Designing a minibinder for a Bacillus DUF3006 protein

The target is a DUF3006 domain-containing protein from Bacillus, and the sequence used here may be just one domain of it. The site spans several strands, nearby loops and a helical region, and mixes hydrophobic side chains with charged ones.

Target sequence: MNVYIDDVSIEYIEVTRMGDKELRLKPTDAVVRYELIKGDNCLSGKLSIPFDEYKEMKHEDLINKIQANLF

Starting binder, a 79-residue minibinder: GSEAFEEFAKLVSELLKLLSENELSEEGIREAQRLFREMYQQAKKMSPEEREEAERIIFDLQKRFYQMVENEEEEEWSN

The two are predicted to dock like this:
Amino acid sequence: MNVYIDDVSIEYIEVTRMGDKELRLKPTDAVVRYELIKGDNCLSGKLSIPFDEYKEMKHEDLINKIQANLF
Amino acid sequence: GSEAFEEFAKLVSELLKLLSENELSEEGIREAQRLFREMYQQAKKMSPEEREEAERIIFDLQKRFYQMVENEEEEEWSN
């Protein structure tokens, strides 16, 4: 069974500092869309990870997290 | 195949230009998000082994980019 990533979408909130006209974007979550492929079978899924956790991860950590959620 | 890989390489090059900038505008952040989505779309067209490597590259680029976004906020509030 192979895990593949279809998309990682970073969710953020808009923040405005007092007296600043420019919008700033503060990341909050990484929404990961993935596929599981085993032979001819394919399943799709979605996982949301807090950005503070995501930024400390390696690609392998992401794949392992997806597999762990399925087991 | 080779068309997906060629297009992927172009998208990476465009992103690296954004990463080389000292300031990130809202427009630049939205452009980066678009580039990441397109990179994943091209990776999906590749062979399994190529796709795994492409996904690793995209992951590392996304991390670098959003660490830059976060570091801008850090510098504003750090003493």
């Amino acid at each position: 069974m192979n895990v593949y990533i279809d998309d990682v979408s970073i969710e953020y909130i808009e923040v405005t500092r007092m007296g600043d006209k420019e919008l700033r974007l503060k990341p909050t979550d990484a929404v990961v869309r993935y596929e599981l492929i085993k032979g001819d079978n394919c399943l799709s899924g979605k996982l949301s990870i807090p950005f503070d956790e995501y930024k400390e991860m390696k690609h392998e950590d992401l794949i392992n997290k997806i597999q762990a959620n399925l087991f | 195949g080779s068309e997906a890989f060629e297009e992927f390489a172009k998208l990476v090059s465009e992103l690296l230009k954004l990463l080389s900038e000292n300031e990130l505008s809202e427009e630049g952040i939205r452009e980066a998000q678009r580039l990441f989505r397109e990179m994943y779309q091209q990776a999906k067209k590749m062979s399994p082994e190529e796709r795994e490597e492409a996904e690793r590259i995209i992951f590392d680029l996304q991390k670098r980019f959003y660490q830059m976004v976060e570091n801008e906020e850090e510098e504003e509030w750090s003493n």

The binder meets this site with its second and third helices. Its Y40, R51, E55 and Q62 lie along the target strand running from Y4 to V8, its F59, K63 and Y66 face the region from target F51 to L62, and its acidic tail reaches target R24.

All structures and effects described here come from computation, and none was measured in an experiment. Each variant is built from and compared with the reference, the best design so far. Replacements are always in the binder.

The first variant changes E to H at position 73 and E to A at position 76, and by the model it is about as likely to bind as the starting design. A76 cannot keep the salt bridge with target R24, while H73 gains a hydrogen bond to the backbone of target L25. These may offset each other, or the tail may matter little. The reference is unchanged.

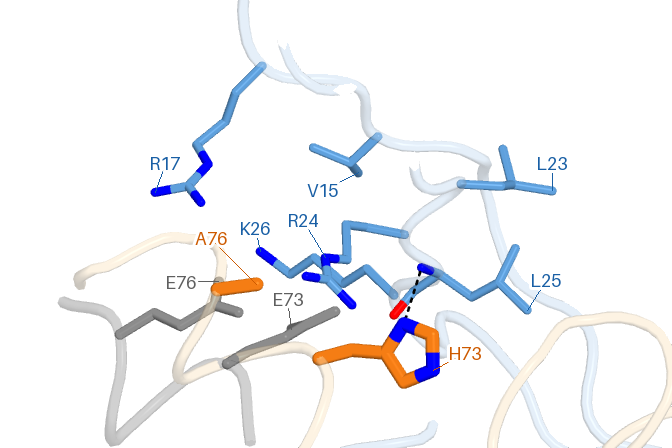
E to H at position 73 and E to A at position 76 near target R17, R24 and L25, with old side chains gray, new ones orange and target residues blue. Here and below, any dashes link polar atoms that lie close in one sampled model; a bond that most other predictions lack is treated as absent in the text.

Changing R to F at position 37 and F to I at position 59 makes the binder less likely to bind, by the model, and neither replacement is kept. Position 37 only grazes target D7 in either form. The ring of F59 rests against target Y54, M57, K58, H59 and L62, whereas isoleucine reaches only H59 and L62. That lost packing is a possible cause, but the paired replacements cannot be separated.

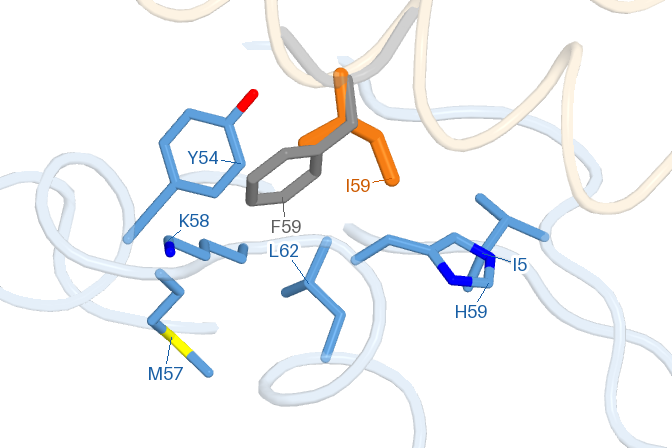
F to I at position 59, with target Y54, M57, K58, H59 and L62.

With F to V at position 59 and E to D at position 76, the predicted likelihood of binding holds steady, so the reference stays. D76 preserves the salt bridge with target R24. Valine gives up the same contacts as isoleucine did, which suggests that their loss alone does not explain the previous result.

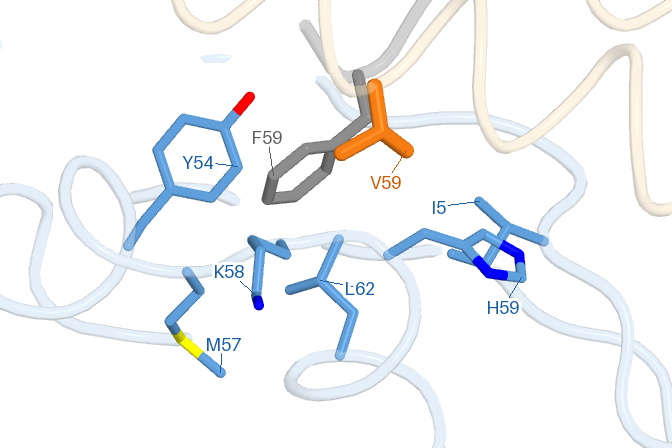
F to V at position 59, with target Y54, M57, H59 and L62.

A variant with F to P at position 59 and Q to N at position 62 is far less likely to bind, by the model, and is dropped. It cannot be placed reliably on the target, so there are no new contacts to read. Proline lacks the backbone NH that a helix needs and may distort the third helix. Shortening Q62, which hydrogen-bonds to the backbone of target V8, could also contribute.

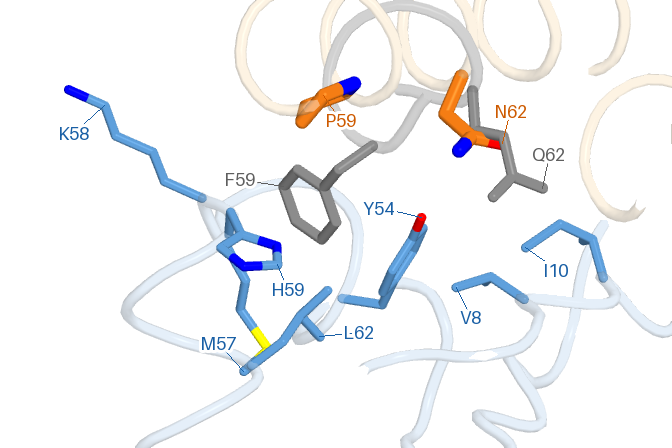
F to P at position 59 and Q to N at position 62, with target V8, I10, Y54 and H59.

Next come Q to T at position 33 and E to T at position 55, which the model makes less likely to bind. T33 loses glutamine's hydrogen bond and packing with target Y12. T55 only brushes target I5 and H59, without the hydrogen bond that glutamate made to the I5 backbone. Threonine seems too short for these partners, and its branching is unfavorable in helices. Both replacements are discarded.

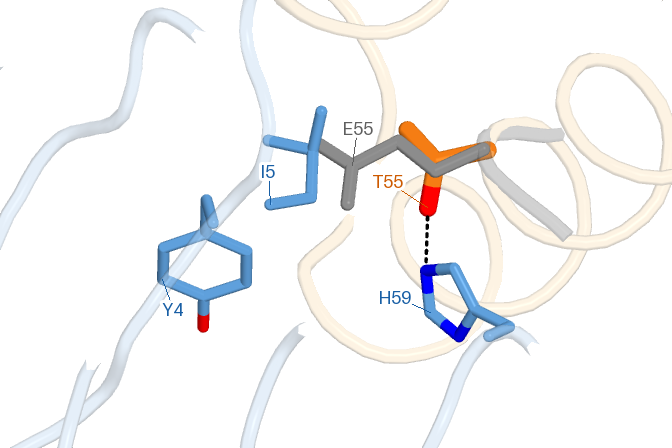
E to T at position 55, with target Y4, I5 and H59.

Replacing Y with W at position 66 and E with D at position 74 gives a design that is more likely to bind, by the model. Tyrosine lay against target I10 and F51, and the larger tryptophan ring adds Y12 and P27, covering more of a hydrophobic patch. Binder Q67 also picks up a hydrogen bond to the backbone of target K55. Position 74 makes no lasting contact in either form, so W66 is the likelier cause, although it is not tested alone. This variant becomes the reference.

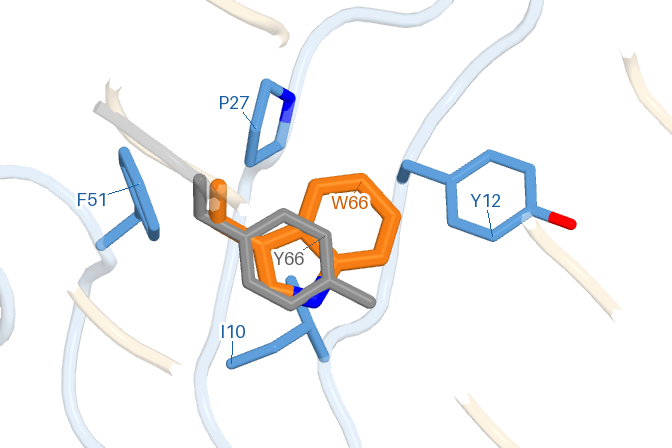
Y to W at position 66, with target I10, Y12, P27 and F51.

E to M at position 52 with E to A at position 76 leaves the binder about as likely to bind, by the model, and is not adopted. Methionine settles against target Y4 and H59, which glutamate only skimmed, and position 76 is free of the target in both structures. The added packing may be offset by losses elsewhere, including the salt bridge from binder K44 to target D6.

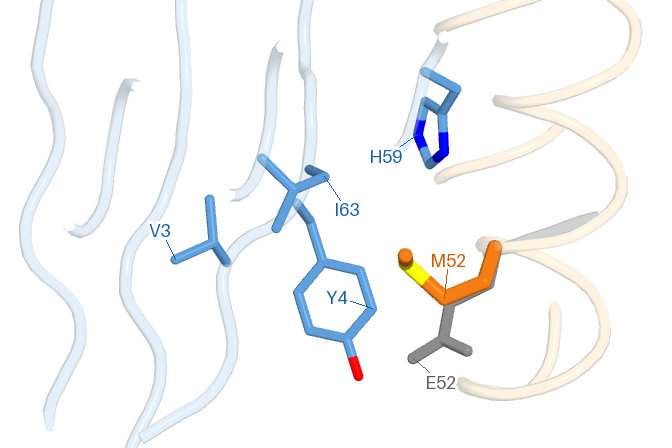
E to M at position 52, with target Y4 and H59.

The variant with Q to Y at position 33 and Q to M at position 62 is predicted to be less likely to bind, and the reference stands. Y33 lies against target Y12 and hydrogen-bonds to the I10 backbone. M62 spreads over target V8, I10 and Y54, but cannot make glutamine's hydrogen bond to the V8 backbone. One reading is that extra packing does not make up for leaving a backbone polar group without its partner.

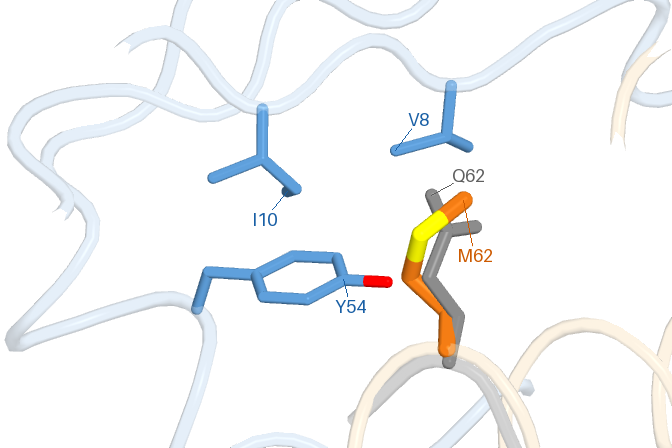
Q to M at position 62, with target V8, I10 and Y54.

Changing E to N at position 55 and R to E at position 56 makes no real difference to the modelled likelihood of binding. Asparagine stops touching target Y4 and H59 but, unlike threonine, keeps the hydrogen bond to the I5 backbone. Position 56 stays against target H59 despite its reversed charge. The pair is not carried forward.

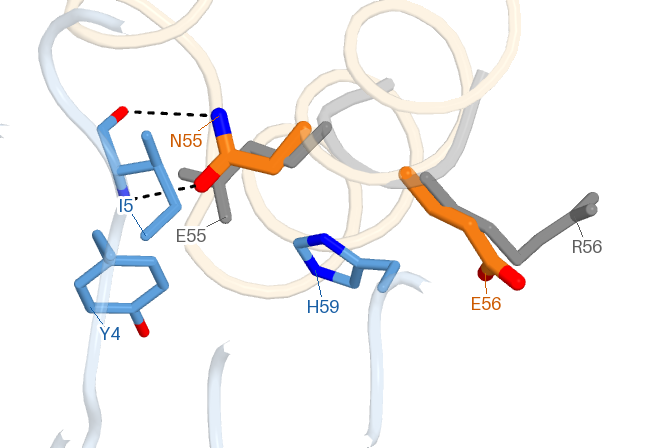
E to N at position 55 and R to E at position 56, with target Y4, I5 and H59.

When E to N at position 55 is combined with Q to I at position 67, the binder is more likely to bind, by the model. N55 again holds the backbone of target I5. I67 trades a hydrogen bond to the backbone of target K55 for packing against that residue, whose long carbon chain can suit a hydrophobic neighbor. Since N55 brought no gain with its previous partner, I67 may be the main contributor, though the two could act together. Both enter the reference.

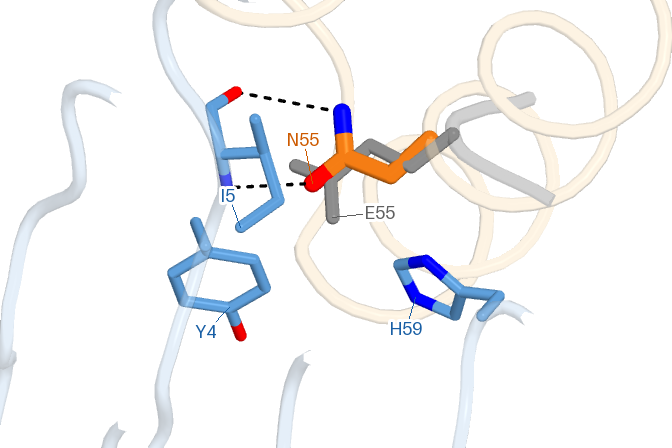
E to N at position 55, with target Y4, I5 and H59.

E to S at position 70 and E to A at position 76 yield a variant that the model finds about equally likely to bind, and it is set aside. S70 keeps contact with target P27 but loses F51 and the salt bridge with K55, while A76 loses its bridge with target R24. The old glutamates also sat near target D52 and E22, respectively, so relief from repulsion may balance the lost attraction.

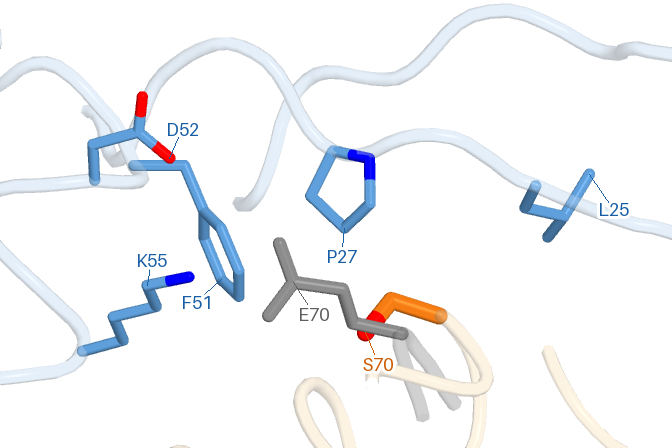
E to S at position 70, with target P27, F51, D52 and K55.

With E to D at position 52 and Q to D at position 62, the design is less likely to bind, by the model, so neither is retained. Position 52 remains at the fringe, near target Y4. D62 hydrogen-bonds to target Y54 but abandons both the packing and the backbone hydrogen bond at V8. Aspartate probably lacks the reach, and at neutral pH it cannot donate a hydrogen bond as glutamine can.

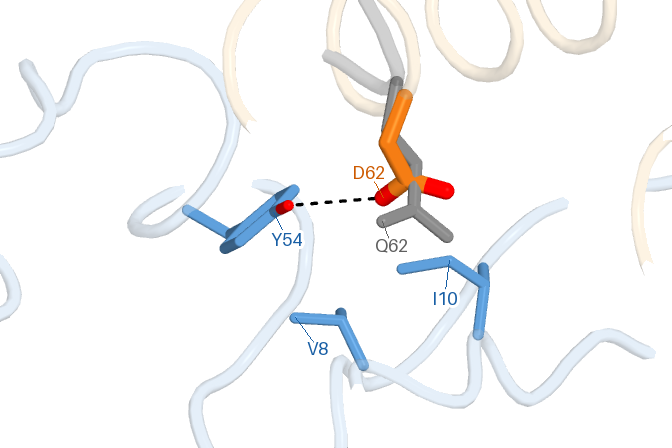
Q to D at position 62, with target V8, I10 and Y54.

The model sees little change in the likelihood of binding after E to L at position 23 and K to V at position 63. Position 23 lies in a loop and does not engage the target. V63 loses lysine's hydrogen bond to the backbone of target M57 but still lies against Y54 and K55, so the charged tip appears dispensable. The reference remains.

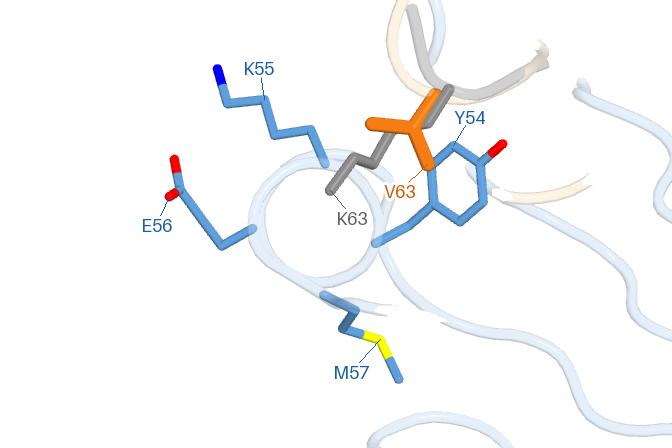
K to V at position 63, with target Y54, K55 and M57.

A variant carrying E to H at position 72 and W to L at position 77 is neither more nor less likely to bind, by the model, and is not kept. These positions have no persistent contact with the target before or after, which probably explains why their chemistry matters so little.

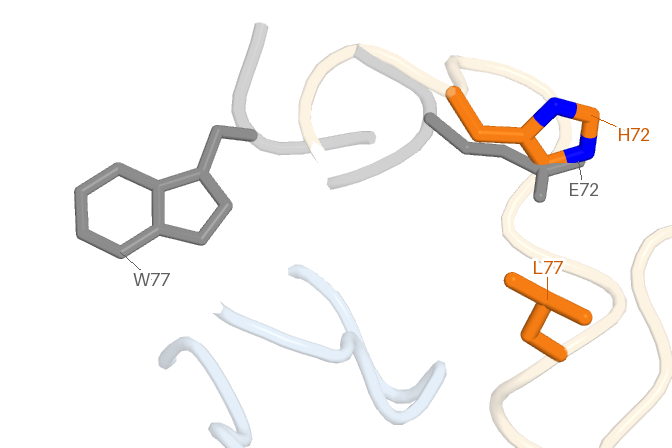
E to H at position 72 and W to L at position 77, with the old binder laid onto the new pose and no target residue close enough to draw.

Replacing E with A at both positions 73 and 75 leaves the predicted likelihood of binding much the same, and the reference with it. Position 73 gives up a salt bridge with target R24 and touches K26 instead, while the backbone of A75, where glutamate had no partner, hydrogen-bonds to target R17. The tail seems able to exchange one set of contacts for another.

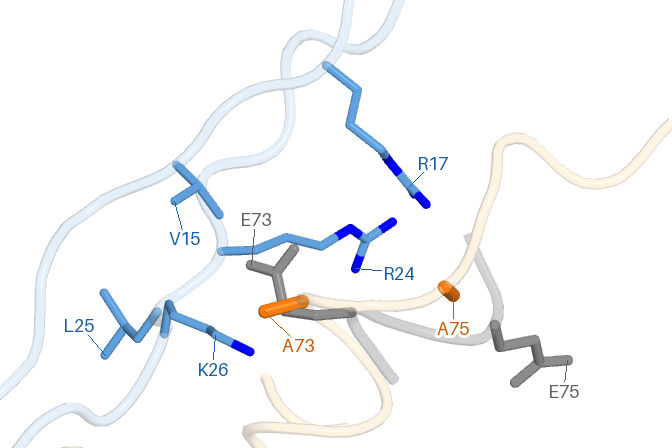
E to A at positions 73 and 75, with target R17, R24 and K26.

E to M at position 52 and E to A at position 76, now tried on the present reference, are again about as likely to bind, by the model. M52 lies against target Y4 and H59 as before. This time A76 removes a salt bridge with target R24, along with a close approach to the like-charged E22. The exchange shows no net benefit and is not adopted.

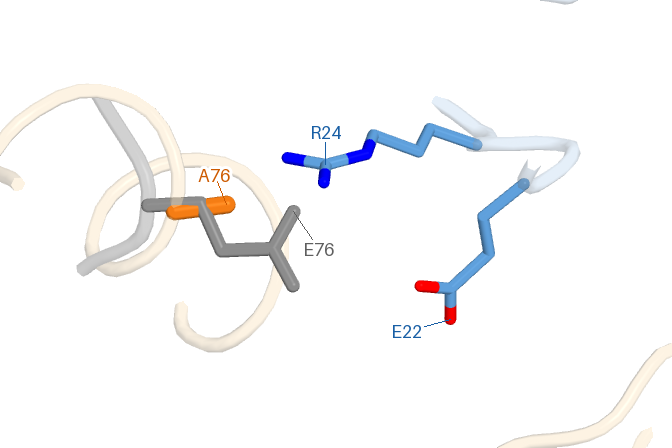
E to A at position 76, with target E22 and R24.

Changing N to I at position 55 and Q to N at position 62 produces a binder that is less likely to bind, by the model, and it is rejected. I55 touches target Y4 and I5, but its side chain cannot hydrogen-bond to the I5 backbone. N62 keeps the bond to the backbone of target V8 and loses the packing there. Either loss could be responsible, and both loosen contact with the same strand.

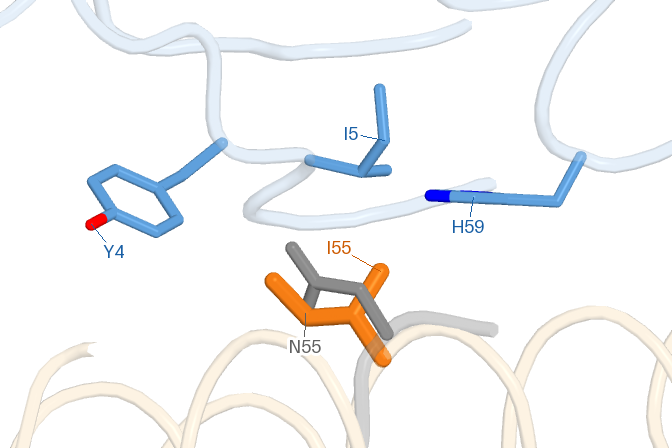
N to I at position 55, with target Y4, I5 and H59.

With E to V at position 26 and K to V at position 63, the variant is as likely to bind as the reference, by the model, and does not replace it. V26 largely withdraws from target L23. V63 again keeps its contacts with target Y54 and K55 without the bond to M57, supporting the idea that this bond adds little.

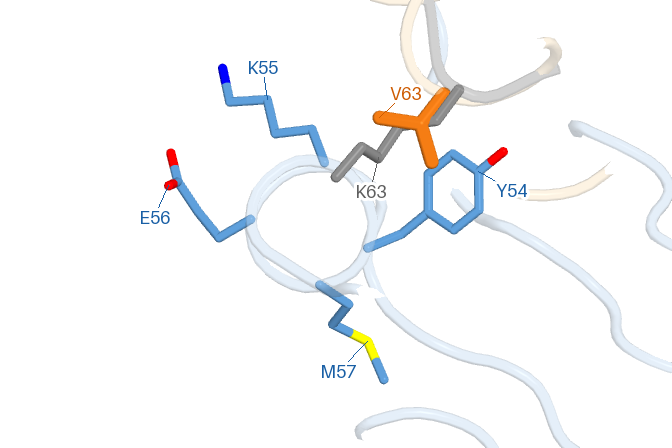
K to V at position 63, with target Y54, K55 and M57.

I to V at position 29 together with R to E at position 56 leaves the modelled likelihood of binding essentially unchanged, and the reference is retained. The smaller valine still reaches target L25. E56 stays against target H59 but loses arginine's salt bridge with E60, which therefore seems to contribute little.

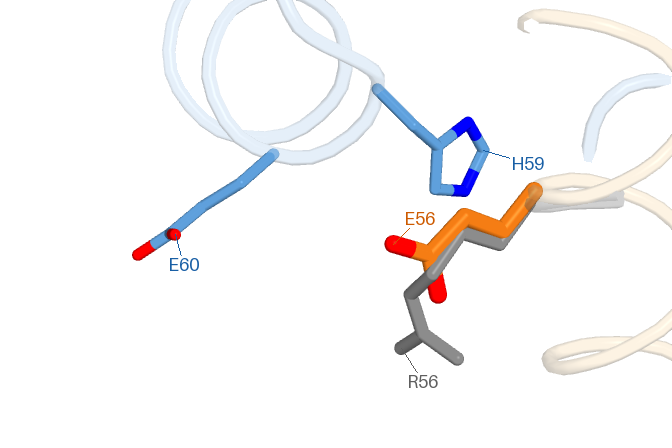
R to E at position 56, with target H59 and E60.

The best design overall carries E to N at position 55, Y to W at position 66, Q to I at position 67 and E to D at position 74. By the model it is far more likely to bind than the starting design, and its interface is predicted with confidence.

Final binder: GSEAFEEFAKLVSELLKLLSENELSEEGIREAQRLFREMYQQAKKMSPEEREEANRIIFDLQKRFWIMVENEEDEEWSN

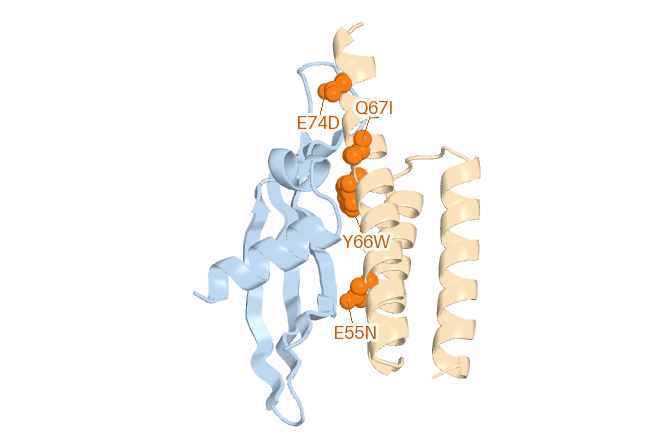
The whole final complex, with the target pale blue, the binder pale orange and the side chains that differ from the start as orange spheres.

For this target, the predictions favor a large aromatic side chain at binder position 66, covering target I10, Y12, P27 and F51, and a hydrophobic one at position 67 against target K55. Along the strand, they favor polar side chains that reach the target backbone: asparagine or glutamate at position 55 for I5, and glutamine at position 62 for V8. Every variant that replaces Q62 fares worse, though always with a second replacement present. Binder Y40 and R51 also line this strand but are never varied. Position 59 is hydrophobic in the designs that hold up, with phenylalanine covering the most surface and valine tolerated.

The predictions argue against proline within the third helix and against giving up the hydrogen bonds to target I5 and V8, even for extra packing. They are largely indifferent to the charge changes tried at positions 56, 63 and 70 and in the tail, so salt bridges there look less useful than hydrophobic coverage and a well-matched strand.